User: The target is a TH1 domain-containing protein from Salmoninae, possibly just one domain of it: MKVLQIIRHERIKYSVPVVKYDRNGFKPRPRQLILTQTAAYVVDEAKIKQRVQYTTLKGVSVSTLSDGIIIFHIASEDVKQKGDLVIQCDHLFEVLTKLSVVANKQSAINVVQGSILFQIQAGKEGIVDFSSGQESMVYKDKNGHLMVVSTRTRAR

The starting design is this minibinder: MDNYTEEEKVEALRFLLRLFRKLNASEKQKEFFFRFAYRIMYDKEPPSYADYSIDELIRFIEEYLEEEEKR

Here is the predicted structure of the unmutated complex.
Amino acid sequence: MKVLQIIRHERIKYSVPVVKYDRNGFKPRPRQLILTQTAAYVVDEAKIKQRVQYTTLKGVSVSTLSDGIIIFHIASEDVKQKGDLVIQCDHLFEVLTKLSVVANKQSAINVVQGSILFQIQAGKEGIVDFSSGQESMVYKDKNGHLMVVSTRTRAR
Amino acid sequence: MDNYTEEEKVEALRFLLRLFRKLNASEKQKEFFFRFAYRIMYDKEPPSYADYSIDELIRFIEEYLEEEEKR
């Protein structure tokens, strides 16, 4: 109740279900992504799990494979900062376009060829690897990386 | 639900086209792309996606952007 009232006061601009991959072990979690005038929220039913003010957002990375993985690179000015946000969303175009408008960060949204580094927490990095394959899959591989397999090949 | 200004619509559509050209979208993602672009331009639900090729959709968006630039 009170959480939804807080989010609504910031004027909701877009809302979509996503899968969030936990920074510890990459466990998939169903969440709602809510973009407001000032922040992106990751919500589990009525509980705010994370709030990312656009002023703390350093950038966003996605893969050329169009797998739906979106990585939010967040400034870690506090040792309690939980690190970067890794989500997967079928509505990739909508999320990125809406975000570029509300955050005024078009140049900070990057399409990347190859692996993407992200911050698990201050001083600890994780890696997302991308490959093409016969089935779409997301799993933690033997090297401790988050492996994303897409049935798509890279755009030429 | 969205209240884009005309300037915001133009910038959103330009970004959307640049993004689409960098990605190898699936057929499902192409449908999402079409429906989203149509809603930005016209503020209503599109006709059937099956009636258009992706090249026709891109031309449609480009023509919209050209007309808005003439204003």

How does it sit?

Expert: Every structure and outcome here is computed, with nothing measured. The binder lays two helices against a helical stretch of the target. Its L16, L19, F20, L23, A25, F33 and F36 surround target F93, while its F15 rests on target L96, T97, S100, Q106 and I109. The loop between the helices reaches target T64 and R152. Each round is compared with the parent, the best design so far.

User: The first round substitutes K28R and Y64F in the binder. Neither old residue has a steady contact with the target.

Expert: The pair is superior by the score and becomes the parent. R28 forms a salt bridge with target D90, while F64 stays off the interface. Arginine's reach toward that acid may explain the gain, though neither substitution is tested alone.

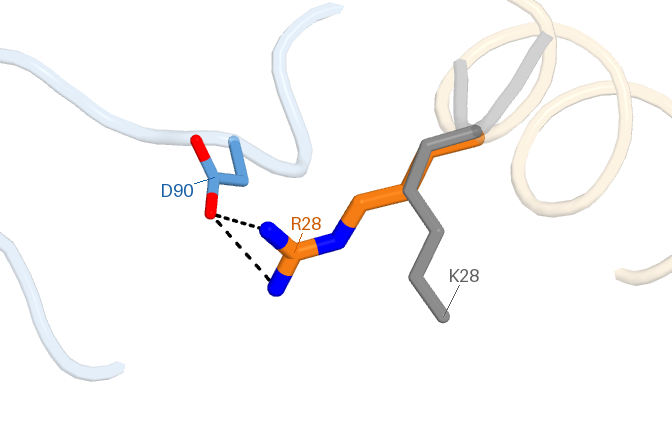
K28R beside target D90, with the old side chain gray, the new one orange and target residues blue. These views use one predicted model apiece and draw its polar contacts as dashes; some don't hold up in repeat predictions, and the text doesn't count them.

User: What about A25L with F33R? Both old residues touch target F93, and A25's backbone hydrogen-bonds to target R152.

Expert: Predicted affinity decreases sharply. Both replacements still meet F93, but the backbone bond is gone. Leucine may crowd the loop, and arginine probably puts a charge in hydrophobic surroundings.

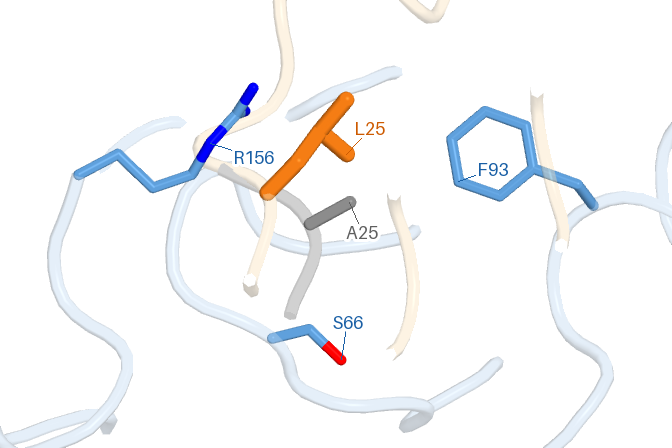
A25L with target S66, F93 and R156.

User: Next come F33I and F36Q. F33 touches target F93; F36 spans target F93, E94, T97 and K98.

Expert: This design is inferior by the score. I33 keeps F93, but Q36 reaches only E94 and T97. Losing two rings likely leaves the target helix less well covered.

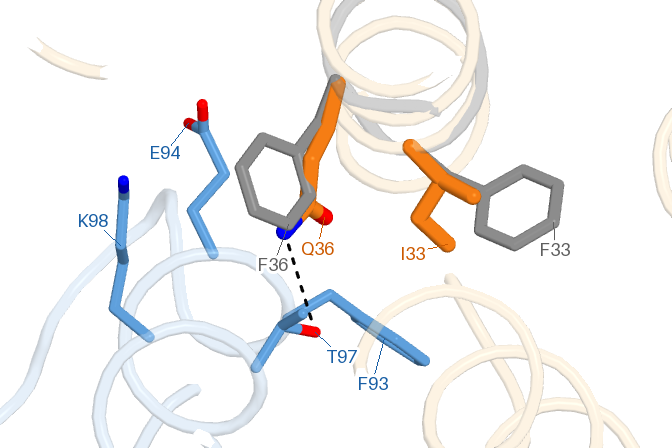
F33I and F36Q with target F93, E94, T97 and K98.

User: And D2E with N24L? D2 pairs with target K13, and N24 lies against target R152, bonding through its backbone.

Expert: Predicted affinity decreases. E2 has no steady partner, while L24 makes a backbone bond with target T64 and touches target R154. This polar pocket may suit leucine poorly.

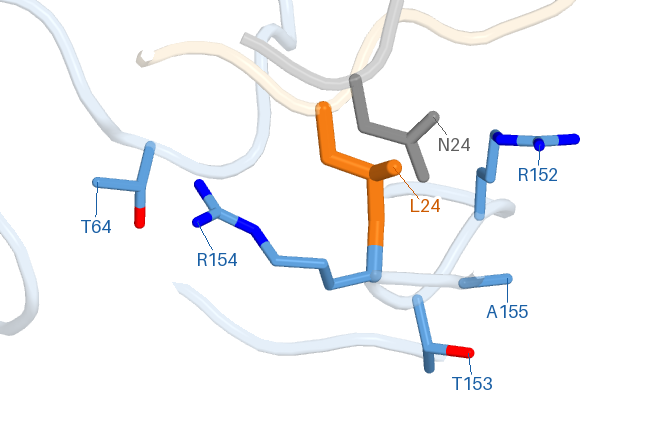
N24L with target T64, R152 and R154.

User: K22 rests on target V111, and F32 on target D90 and H91. What do K22D and F32P do?

Expert: The score is about level, so the parent stays. D22 still touches V111, and P32 loses contact. The ring at 32 seems dispensable, although a new salt bridge from binder R39 to target E94 may compensate.

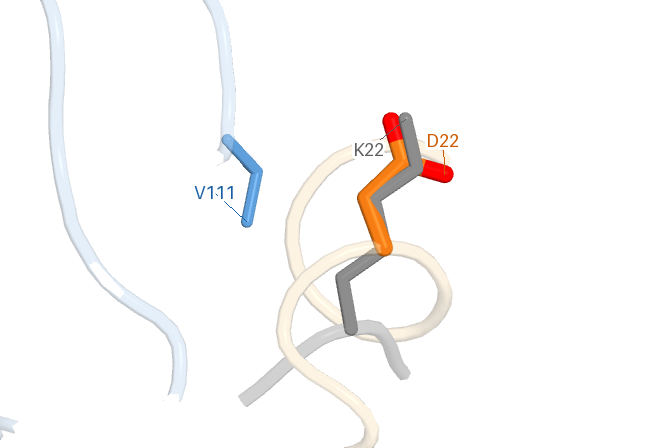
K22D with target V111.

User: How about N24D and S26N? N24 bonds to target R152, which S26 only grazes.

Expert: Predicted affinity increases, and both carry forward. D24 hydrogen-bonds to target T153 and, backbone to backbone, to target T64; N26 settles against target S66. Short polar side chains plausibly fit among these hydroxyls, but the credit cannot be divided.

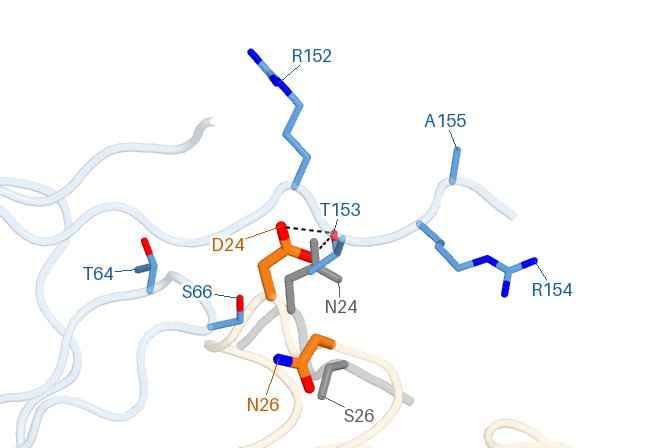
N24D and S26N with target T64, S66, R152 and T153.

User: Now E11L and A12T. E11 just brushes target Q106, and A12 target T97.

Expert: The result is far inferior by the score. L11 touches Q106 and T12 hydrogen-bonds to it, but the binder shifts, separating its F15 from T97 and its L16 from target F93. Extra bulk at 12 may disturb how the helix sits.

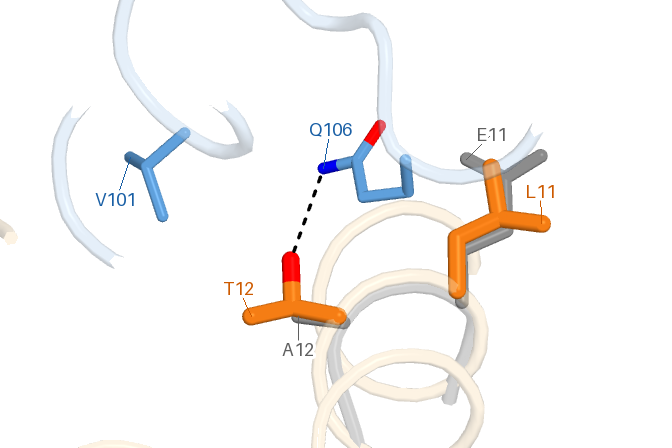
E11L and A12T with target V101 and Q106, the old binder overlaid on the new pose.

User: What of A12Y with A25S? A12 is barely in contact with target T97, and A25 lies on target F93.

Expert: There is a large decrease in predicted affinity. Y12 reaches target V101, while S25 leaves F93 and only skims target S66, R152 and T153. Both positions may need alanine's small nonpolar side chain, though neither changes alone.

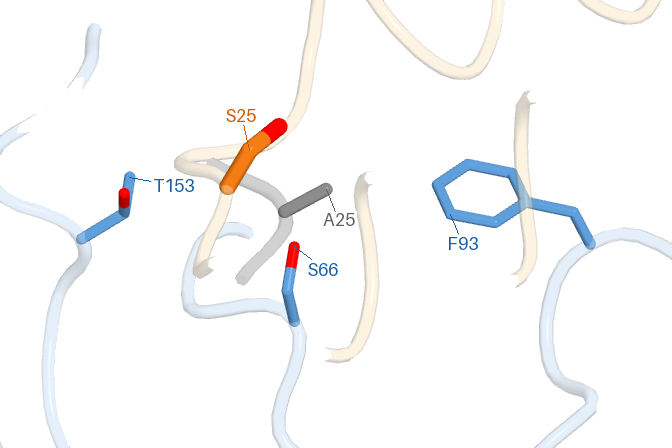
A25S with target S66, F93 and T153.

User: Then K22L and F36I? K22 touches target V111; F36 covers target E94, T97 and K98.

Expert: Predicted affinity is essentially unchanged, and neither is kept. L22 holds V111, and I36 retains only E94. Binder Y4 and E8 gain contact with target V101, perhaps offsetting the loss.

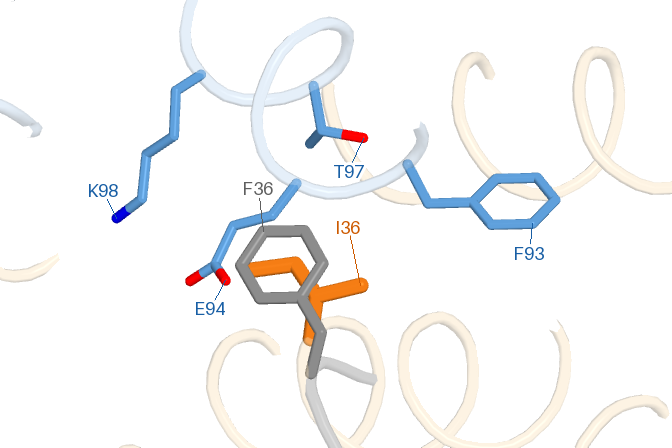
F36I with target F93, E94, T97 and K98.

User: What does F32K do by itself? F32 sits against target D90 and H91.

Expert: It is superior by the score and joins the parent. K32 hydrogen-bonds to the backbone of D90 and lies against target F93. Lysine probably suits this spot because its carbon chain can cover the ring while its amine approaches the acidic edge.

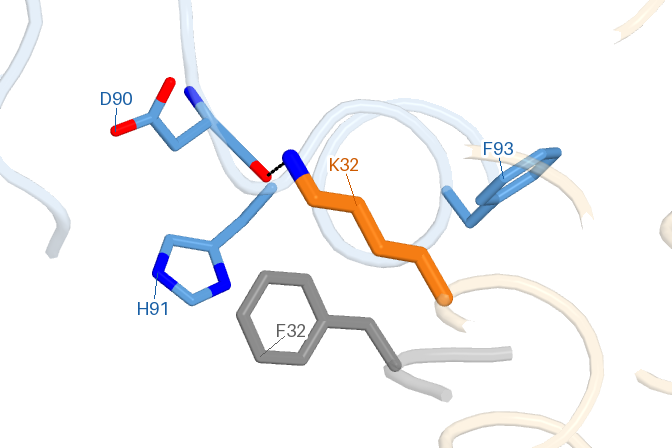
F32K with target D90, H91 and F93.

User: Consider E11Q and R21K. E11 now touches target V101 and hydrogen-bonds to target Q106; R21 has no steady partner.

Expert: The score hardly moves, and the parent stands. Q11 only grazes those two residues, and K21 makes no lasting contact. The bond to Q106 apparently contributes little.

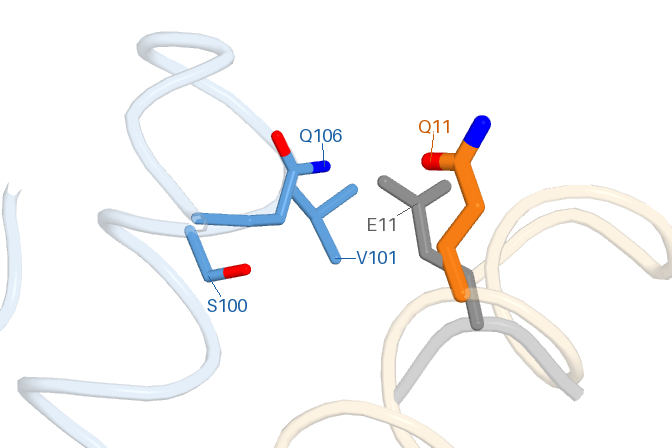
E11Q with target S100, V101 and Q106.

User: And D2L with L23M? D2 is just within reach of target K98, while L23 nestles among target T64, S66, F93 and V111.

Expert: Predicted affinity holds about steady, so nothing carries forward. L2 bonds to K98 through its backbone, and M23 keeps leucine's partners, suggesting that another hydrophobic chain serves equally well.

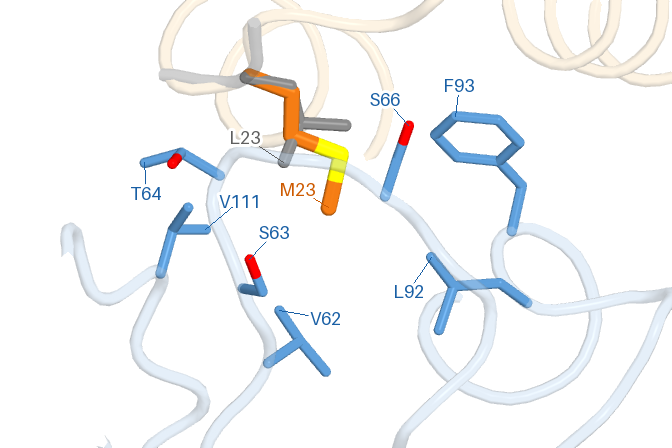
L23M with target T64, S66, F93 and V111.

User: What about D2I and K22V? D2 skims target K98, and K22 leans on target V111.

Expert: By the score, this pair is inferior. I2 has no steady contact, V22 keeps V111, and binder E11 loses its bond to target Q106. These contacts leave the decrease largely unexplained, though valine is a poor helix former.

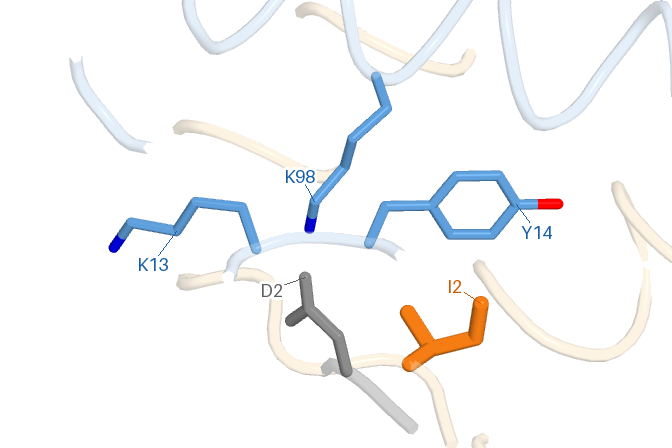
D2I with target K13, Y14 and K98.

User: Next are L23V and M41H. L23 touches target T64, S66, F93 and V111; M41 has no regular contact.

Expert: Predicted affinity increases, making this the parent. V23 touches just F93 and V111, and H41 stays clear. Binder A25 regains F93, and binder Q29 bonds to the backbone of target D90. Valine may let the loop settle better, though H41 could contribute indirectly.

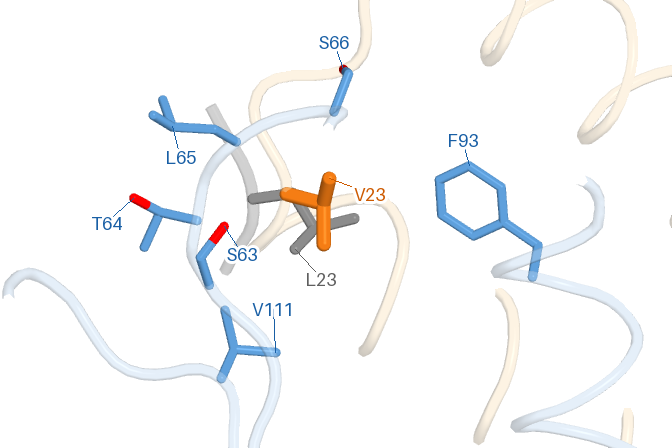
L23V with target T64, S66, F93 and V111.

User: How do Y4F and D24A fare? Y4 lies on target K98 and V101, and D24's backbone bonds to target T64 and S66.

Expert: They are inferior by the score. F4 keeps both partners, but A24 bonds only to T64, and binder A25 slips off target F93. As with leucine, a nonpolar residue at 24 may support the loop less well.

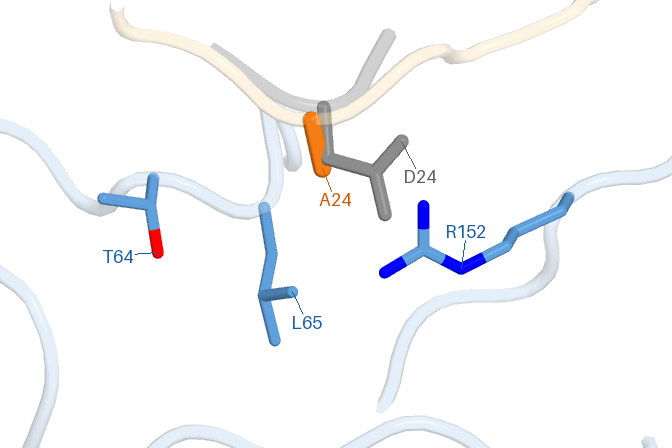
D24A with target T64, L65 and R152.

User: And D2E with F20Y? D2 now pairs with target K98, close to the like-charged target E94, and F20 touches target F93.

Expert: Predicted affinity stays about the same, as does the parent. E2 and Y20 keep the same neighbors, probably because both substitutions are conservative. A new salt bridge from binder D24 to target R152 brings no evident gain.

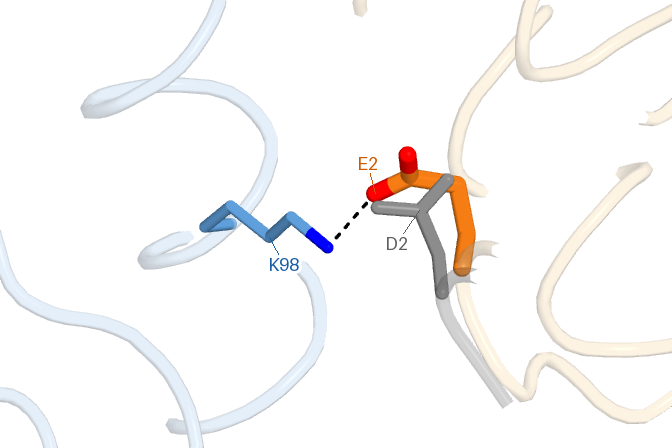
D2E with target K98.

User: What happens with E8D and L16P? E8 touches target V101, and L16 target F93.

Expert: Predicted affinity decreases greatly. D8 loses contact, and P16 meets target T97 instead of F93. Proline likely distorts the helix while removing part of the hydrophobic contact, though D8 may share the cost.

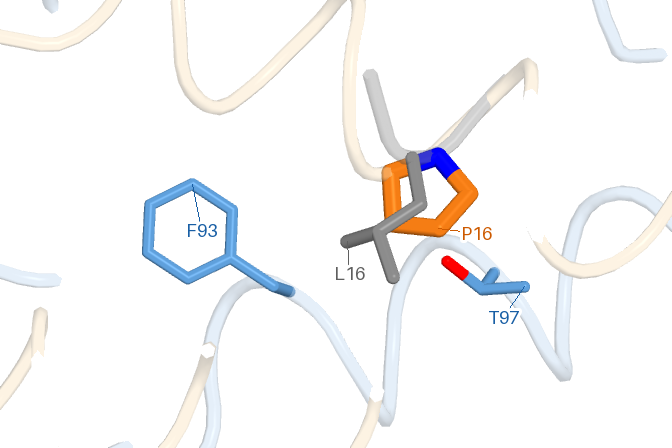
L16P with target F93 and T97.

User: Which design is best overall?

Expert: The one carrying L23V, N24D, S26N, K28R, F32K, M41H and Y64F. It is far superior to the start by the score, and its interface is predicted with confidence.

Its sequence is: MDNYTEEEKVEALRFLLRLFRKVDANERQKEKFFRFAYRIHYDKEPPSYADYSIDELIRFIEEFLEEEEKR

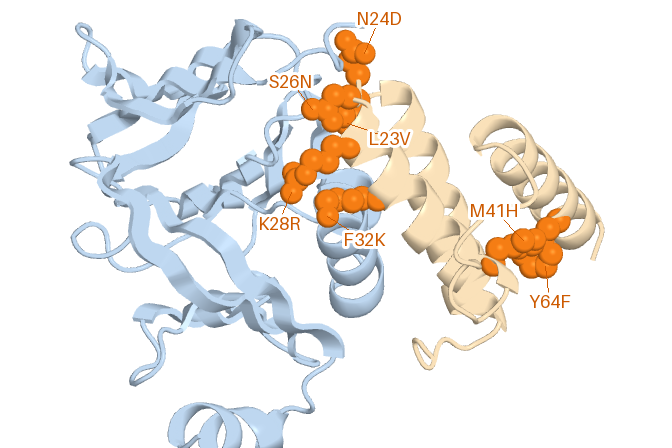
The whole final complex, with the target pale blue, the binder pale orange and side chains that differ from the start as orange spheres.

User: So what does this target want from a binder?

Expert: The predictions favor a hydrophobic cradle around target F93, built from binder L16, L19, F20, V23, A25, F33 and F36, with F15 covering the neighboring helical surface. Tyrosine at 20 and isoleucine at 36 appear tolerable.

At the edges, they favor positive binder side chains at 28 and 32 facing target D90, and short polar ones at 24 and 26 near target T64 and S66. Lysine at 32 has the clearest support, since it is the only substitution made alone.

The predictions disfavor replacing the binder's alanines at 12 and 25, nonpolar residues at 24, proline at 16, and arginine at 33 or glutamine at 36. Each of those cautions comes from paired substitutions, so the blame remains an inference.